# A nanobody against bacterial acyl carrier protein

The nanobody covered a largely helical surface of bacterial acyl carrier protein, where a serine and a patch of hydrophobic side chains lay among many acidic residues and a few basic ones. Every structure and binding outcome described here was computed, and none was measured.

Target sequence: MDRNDVSSTVFECLAAVLEIDASTISESQRFAEDLDADSIALVEFVFDLEEQFRKSAGDFAVNDDDLAELKTVGSVVDYVHAALSK

Starting nanobody: QVQLVESGGGLVQTGGSLRLSCAASGRTFDIYAMGWFRQAPGKEREFVSSILRFSPLPFYANSVKGRFTISRDNAKNTVYLQMNSLKAEDTAVYYCAALAAVYDSGGRRSPAYYWGQGTQVTVSS

A model of the two together, with the target as the first chain:
Amino acid sequence: MDRNDVSSTVFECLAAVLEIDASTISESQRFAEDLDADSIALVEFVFDLEEQFRKSAGDFAVNDDDLAELKTVGSVVDYVHAALSK
Amino acid sequence: QVQLVESGGGLVQTGGSLRLSCAASGRTFDIYAMGWFRQAPGKEREFVSSILRFSPLPFYANSVKGRFTISRDNAKNTVYLQMNSLKAEDTAVYYCAALAAVYDSGGRRSPAYYWGQGTQVTVSS
């Protein structure tokens, strides 16, 4: 998947979990400071991402040790894109 | 499969402090996040604070930032909420919550949510 397709899916999943409009999301936003996303919402978001990208890429999963790297929306897009490019 | 038990609530005057604890038991190795929500009479339950199991990065509602501090002890499967500079609007039942993974036969995971019984915090002027 190219990065634009990854970004679109990430934005849609995040918007759904946070119950916000996807058009208000940008890659520079931080989950805690800018989006007020809590840790429970963040884990739910990651589990939803796994479901969505598994449909496109087979057995996609986010490593538990990598969850701490989820500081900004763009970092998640980069993480998923890198994982899917293997 | 997970039980959550809160403690530390009580009556305190404005400006005072309380420390809440939430101990998890059961299948605790599947827990990915724990946190606190609160519900005042006649209001909907609202987010207060949460923390991931694998990260020290805490999350706070704007109304409590700078006054409340969440911390965790993974060895005891316990999270704490230190509440300082308490205000009348902090009066609520405080619930501990956890998000855990449930795995299907194919190894796919989905969230399961667990809630404690709640502990009353009352801030009087």

Residues are numbered sequentially along each chain, without an antibody numbering scheme. A script chose the mutations and applied each set to the running best, which at first was the starting nanobody.

## CDR2 and CDR3 across the helical surface

F59M and R109K, applied to the starting nanobody, yielded a far looser predicted binder. Binder F59 in CDR2 had rested against target A32, A37, D38, S39 and L42. Binder R109 in CDR3 had lain on target F47, formed salt bridges with target E50 and D64, and hydrogen-bonded to the backbone of target V62. The mutant could not be placed reliably on the target. Lysine keeps the charge but lacks arginine's flat, branched set of hydrogen-bond donors, and methionine lacks a ring, so either mutation could have been costly.

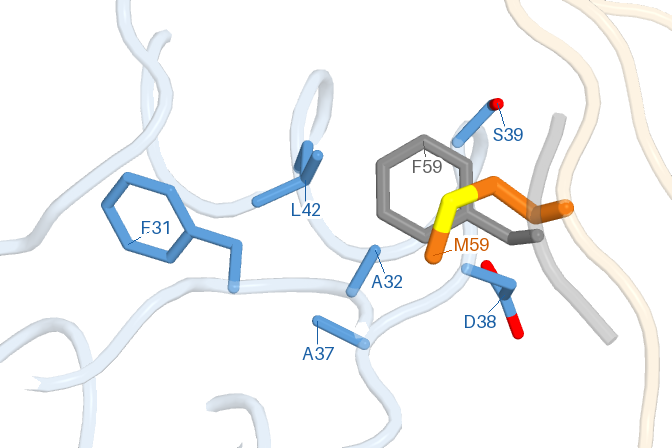
F59M beside target A32, A37, D38, S39 and L42, with the old side chain in gray, the new one in orange and target residues in blue. Only one of the repeated predictions is pictured each time, with dashes for its possible hydrogen bonds; only those that persist from model to model count as bonds in the text.

The binder bearing L57N, L99Y, R108W and P111I was predicted to stick far worse than the running best. Binder L99 had contacted target I40, V43, E44 and F47, while binder P111 met target F47 and binder R108 met target R54. Binder L57 had no stable partner. No dependable complex emerged. Three larger side chains may have crowded CDR3, and removing the proline may have changed its shape.

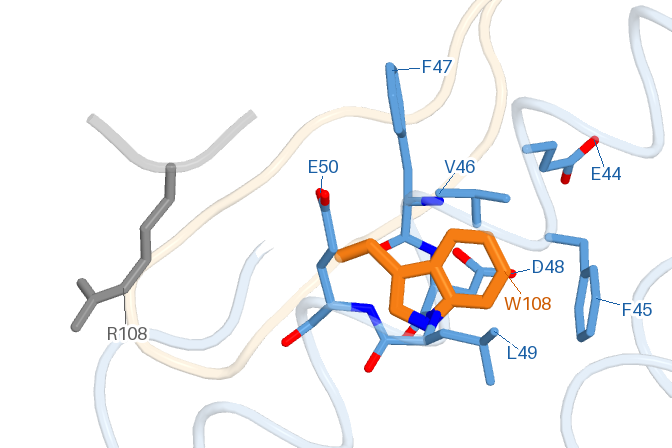
R108W overlaid on the earlier design's pose, with target residues E44 through E50.

After S55W and R109I, the binder showed a large loss in predicted affinity, and its position on the target became uncertain. The small binder S55 had sat against target A68, where tryptophan would need much more room. Isoleucine could reproduce neither the salt bridges nor the side-chain hydrogen bond of binder R109. This second setback involving R109 suggested that the arginine mattered, although it was never mutated alone.

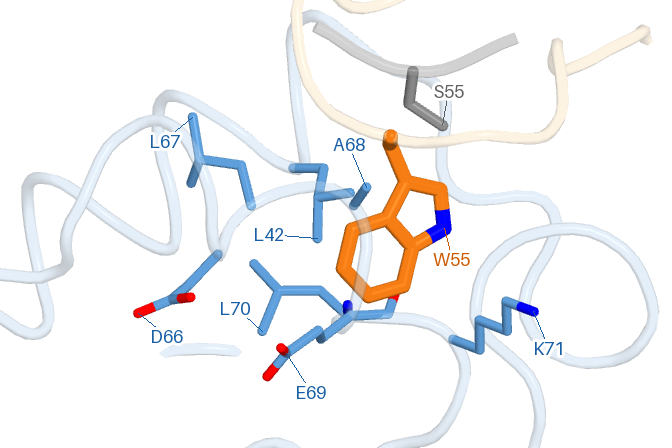
S55W overlaid on the earlier design's pose, near target L67, A68 and K71.

## Around target I40, V43 and F47

Applying L99I and Y113H yielded a tighter predicted binder, which became the running best. Binder I99 kept leucine's contacts with target I40, V43 and E44 but no longer reached target F47. Binder Y113 had touched target I40 and hydrogen-bonded to target E44, whereas H113 simply lay against that glutamate. These reduced contacts did not explain the gain, and neither mutation could be credited separately.

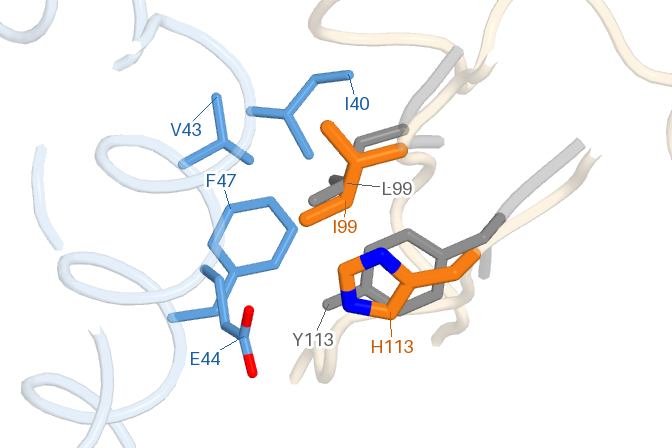
L99I and Y113H with target I40, V43, E44 and F47.

The design bearing A97F and A101W was modelled as sticking far worse than the running best. Binder A97 had grazed target I40, and binder A101 had rested on target F47. The mutant sat differently on the target, with F97 against target V43 and W101 against target D48. The two rings probably could not fit where methyl groups had been, so their new contacts came at the expense of the original arrangement.

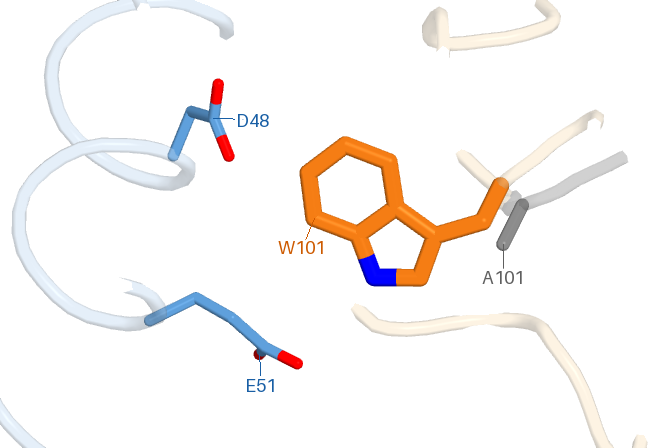
A101W near target D48 and E51, with the old binder overlaid on the new pose.

After A33V and G106S, computed affinity fell relative to the running best. Binder V33 retained alanine's contacts with target S39 and I40 and added target V43, while binder F37 gained contact with target I40. Binder position 106 had no lasting contact before or after. The extra packing did not account for the loss, which might have reflected crowding by valine or a need for glycine's flexibility in CDR3.

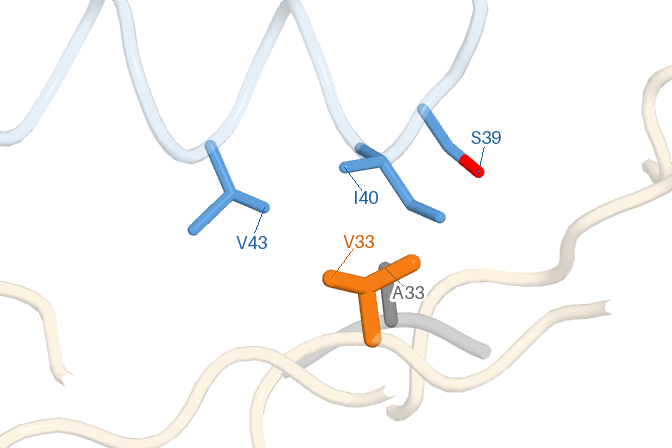
A33V with target S39, I40 and V43.

## CDR2 and the region around target S39

I51Q and S55I yielded a looser predicted binder. The backbone of binder I51 had hydrogen-bonded to target S39, which Q51 only brushed. Binder I55 settled against target A68 more fully than serine had in the running best. A polar glutamine may have disturbed the base of CDR2, but its effect could not be separated from that of the new isoleucine.

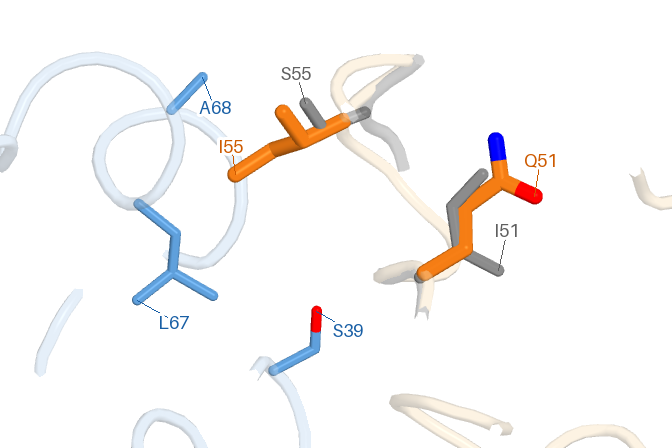
S55I and I51Q with target S39, L67 and A68.

The binder carrying F59Y, I99Y, A101L and S110T was expected to hold the target far more weakly than the running best. Binder F59 had covered target A32 and A37 through S39, and binder I99 had met target I40, V43 and E44. Binder A101 and, marginally, S110 had touched target F47. All four side chains grew, and no reliable placement was found. Tyrosine at binder position 99 had now appeared in two large losses, consistent with limited room there.

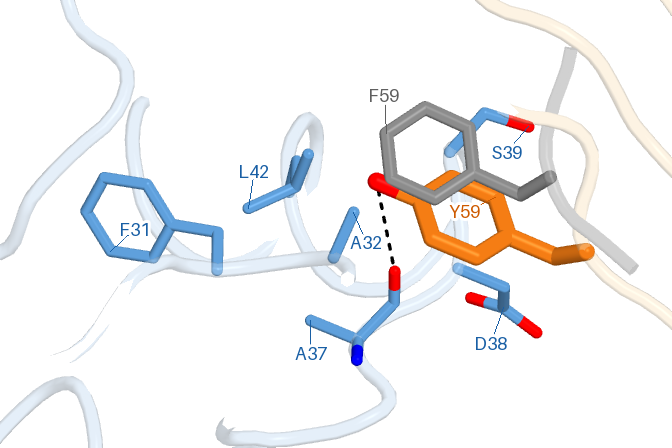
F59Y with target A32, A37, D38, S39 and L42.

After M34I, S50I, F59E and A101I, predicted affinity dropped sharply, leaving no trustworthy model of the complex. Binder S50 had hydrogen-bonded to both the side chain and backbone of target S39, and isoleucine has no hydroxyl to do so. F59E put an acid where a ring had lain against target D38, inviting repulsion. Binder M34 had only skimmed target I40, while A101I added bulk beside target F47. Any of these could have contributed.

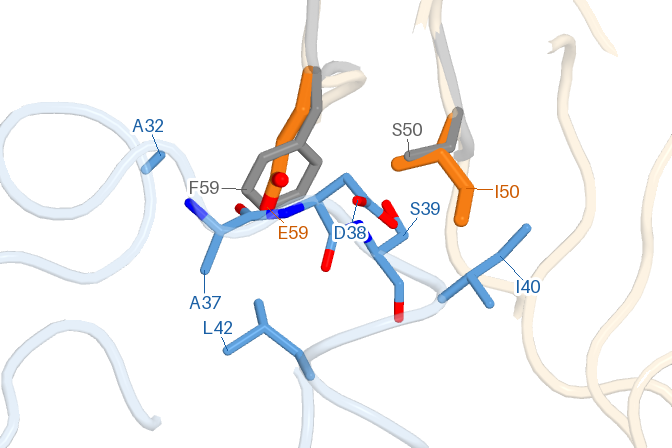
F59E and S50I overlaid on the earlier design's pose, with target A37, D38, S39 and I40.

## CDR3 between target E44 and R54

F29S, I99L, R108Y and H113Y yielded a binder predicted to be about equivalent to the running best, and they were not kept. Two mutations restored starting residues, so binder L99 again reached target F47, and binder Y113 again touched target I40 and hydrogen-bonded to target E44. Binder Y108 lay against target R54 without arginine's like charge, binder F37 gained contact with target I40, and binder position 29 stayed out of steady contact. Since the reversions undid an earlier gain, R108Y or F29S may have compensated.

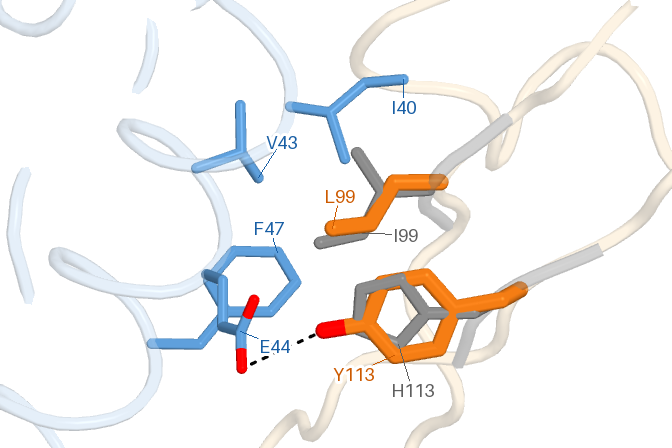
I99L and H113Y with target I40, V43, E44 and F47.

The binder bearing I51L and R108Y was predicted to stick better than the running best, and both mutations were carried forward. Binder Y108 kept the contact with target R54, removed the close pairing of positive charges and added a hydrogen bond to target D59. That made it the likelier contributor, though it was not isolated. Binder L51 lost the backbone hydrogen bond to target S39, just as Q51 had, so that bond appeared dispensable.

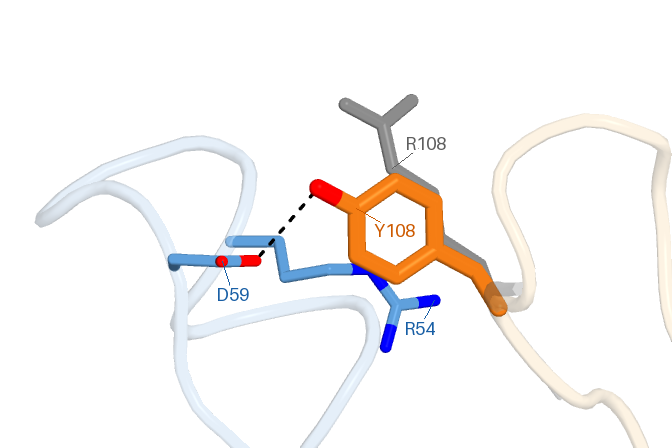
R108Y with target R54 and D59.

## From target F47 to D64 and A68

After Y32H, G35S, L51F and A100Y, the binder showed a large computed loss in affinity. Binder Y32 had spanned target V43, F47 and D64, hydrogen-bonding to the last, and the shorter histidine might not have reached as far. Binder G35, L51 and A100 had only grazed target I40, S39 and F47, respectively, but enlarging them could have distorted the loops. The mutant's placement was too uncertain to distinguish these explanations.

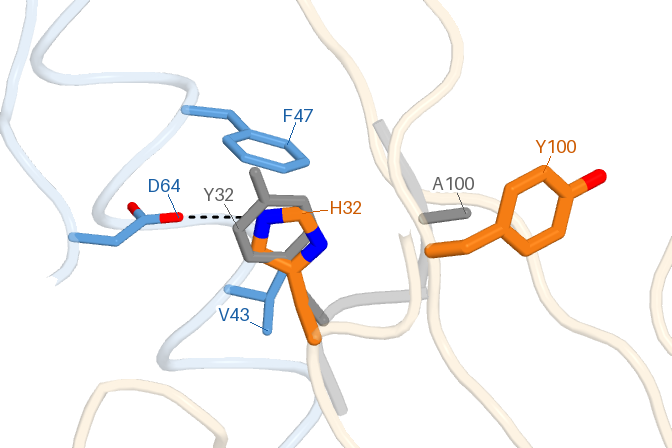
Y32H and A100Y with target V43, F47 and D64.

S55R, A100R, Y108N and H113R together yielded a far looser predicted binder with no well-defined position on the target. In the running best, binder H113 had hydrogen-bonded to target E44 and binder Y108 had engaged target R54 and D59. Binder S55 and A100 had lightly touched target A68 and F47. Three new arginines might seem suited to an acidic protein, but their bulk or the loss of existing contacts apparently outweighed any general attraction.

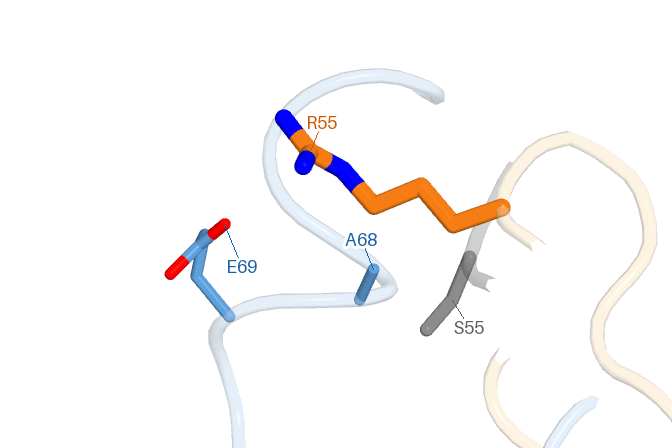
S55R overlaid on the earlier design's pose, with target A68 and E69.

The design bearing Y32L and F54V was modelled as sticking worse than the running best. Binder L32 still met target V43, F47 and D64 but lost tyrosine's hydrogen bond to the aspartate. Binder F54 had rested on target D64, whereas V54 made only glancing contacts with target D64, D65, L67 and A68. Binder L52 also lost target L67, while binder F37 gained target I40. The smaller aliphatic residues seemed to cover this edge less well than the aromatic pair.

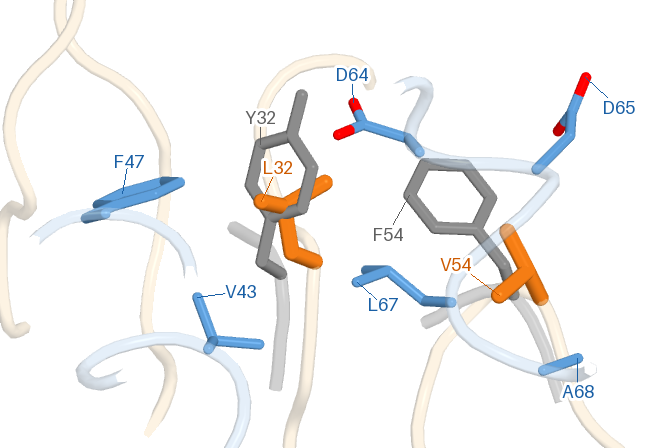
Y32L and F54V with target V43, F47, D64, D65, L67 and A68.

After L51Q, F54N, L57Y and P111K, predicted affinity fell far below that of the running best, and no convincing complex was obtained. Binder P111 had fitted against target E44 and F47, and binder F54 against target D64. Binder L51 and L57 had just reached target S39 and K71. Lysine might have paired with target E44, but it replaced a compact, rigid proline. That change and the removal of the phenyl ring were plausible costs.

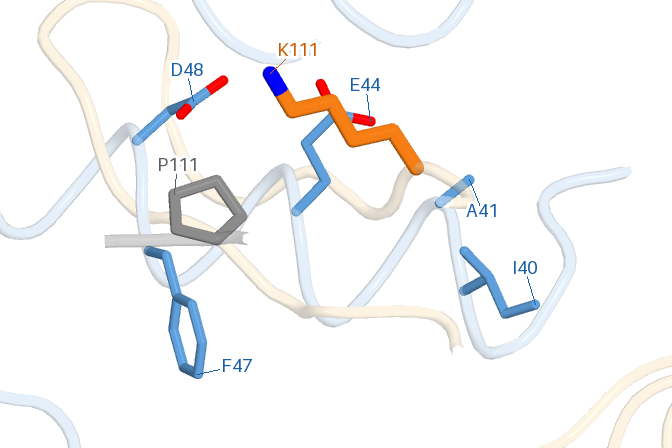
P111K overlaid on the earlier design's pose, with target I40, E44, F47 and D48.

## CDR2 between target K71 and S39

F29S, S55D, L57E and A112E yielded a tighter predicted binder, and all four were carried forward. Where serine had only brushed target A68, binder D55 rested against it and formed a salt bridge with target K71. Binder E57 lost leucine's faint contact with that lysine, and binder positions 29 and 112 had no steady partners before or after. Binder Y32 gained contact with target L67. The salt bridge offered the clearest explanation, suggesting that local charge mattered more than the target's overall acidity, although the other mutations may have contributed.

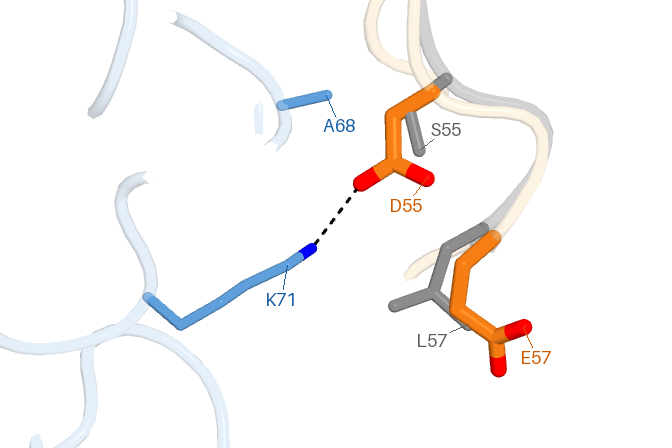
S55D and L57E with target A68 and K71.

The binder bearing G35L and L52Q was predicted to stick far worse than the running best. Binder L35 pressed against target I40, which glycine had scarcely reached. Binder L52 had touched target L67 and hydrogen-bonded through its backbone to target S39, while Q52 lay against that serine and bonded to it through its side chain. Binder F54 picked up target L67. However, binder A33 lost target I40, binder framework residue F47 lost target D38, and binder S50 lost its bond to the backbone of target S39. The new side chains had probably disturbed a close fit.

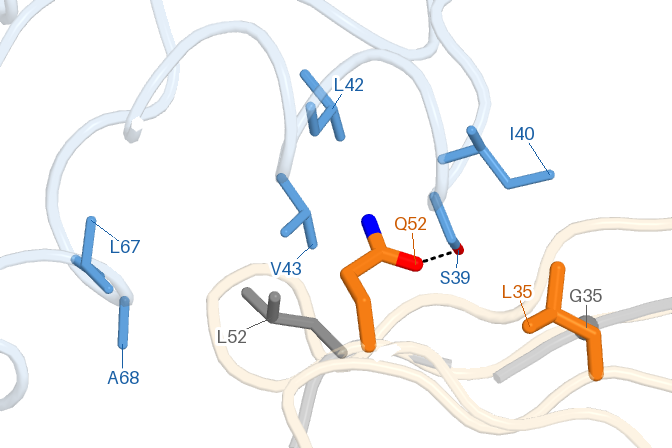
L52Q and G35L with target S39, I40, V43 and L67.

## The whole interface

The best design overall carried F29S, I51L, S55D, L57E, L99I, R108Y, A112E and Y113H. It was predicted to bind far better than the starting nanobody, and its interface was modelled with confidence.

Final nanobody: QVQLVESGGGLVQTGGSLRLSCAASGRTSDIYAMGWFRQAPGKEREFVSSLLRFDPEPFYANSVKGRFTISRDNAKNTVYLQMNSLKAEDTAVYYCAAIAAVYDSGGYRSPEHYWGQGTQVTVSS

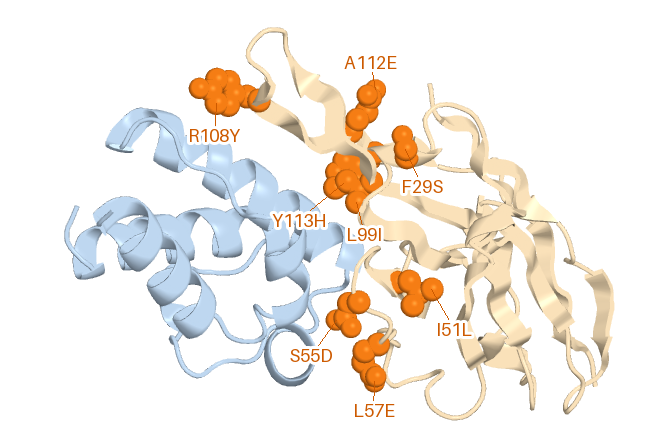
The final complex, with the target in pale blue, the binder in pale orange and side chains that differ from the start as orange spheres.

The predictions favored a close, moderately sized cover for target I40, V43 and F47, supplied by binder A33, I99, A101 and P111, with binder H113 hydrogen-bonding to target E44. Around target S39, they favored keeping the small hydroxyl of binder S50, the leucine at binder position 52 and the phenyl ring of binder F59. Target D64 was best served by the binder's aromatic Y32 and F54 and by its R109, which also paired with target E50. At the basic edges, the favored designs placed a neutral aromatic, binder Y108, against target R54 and a short acid, binder D55, beside target K71.

Because every design changed several residues, these preferences remained inferences. The predictions weighed against replacing binder R109, putting tyrosine at binder position 99, adding arginines merely because the target is acidic, and enlarging the small binder residues at positions 33, 35, 50, 97, 100 and 101, even when the larger side chains made new contacts.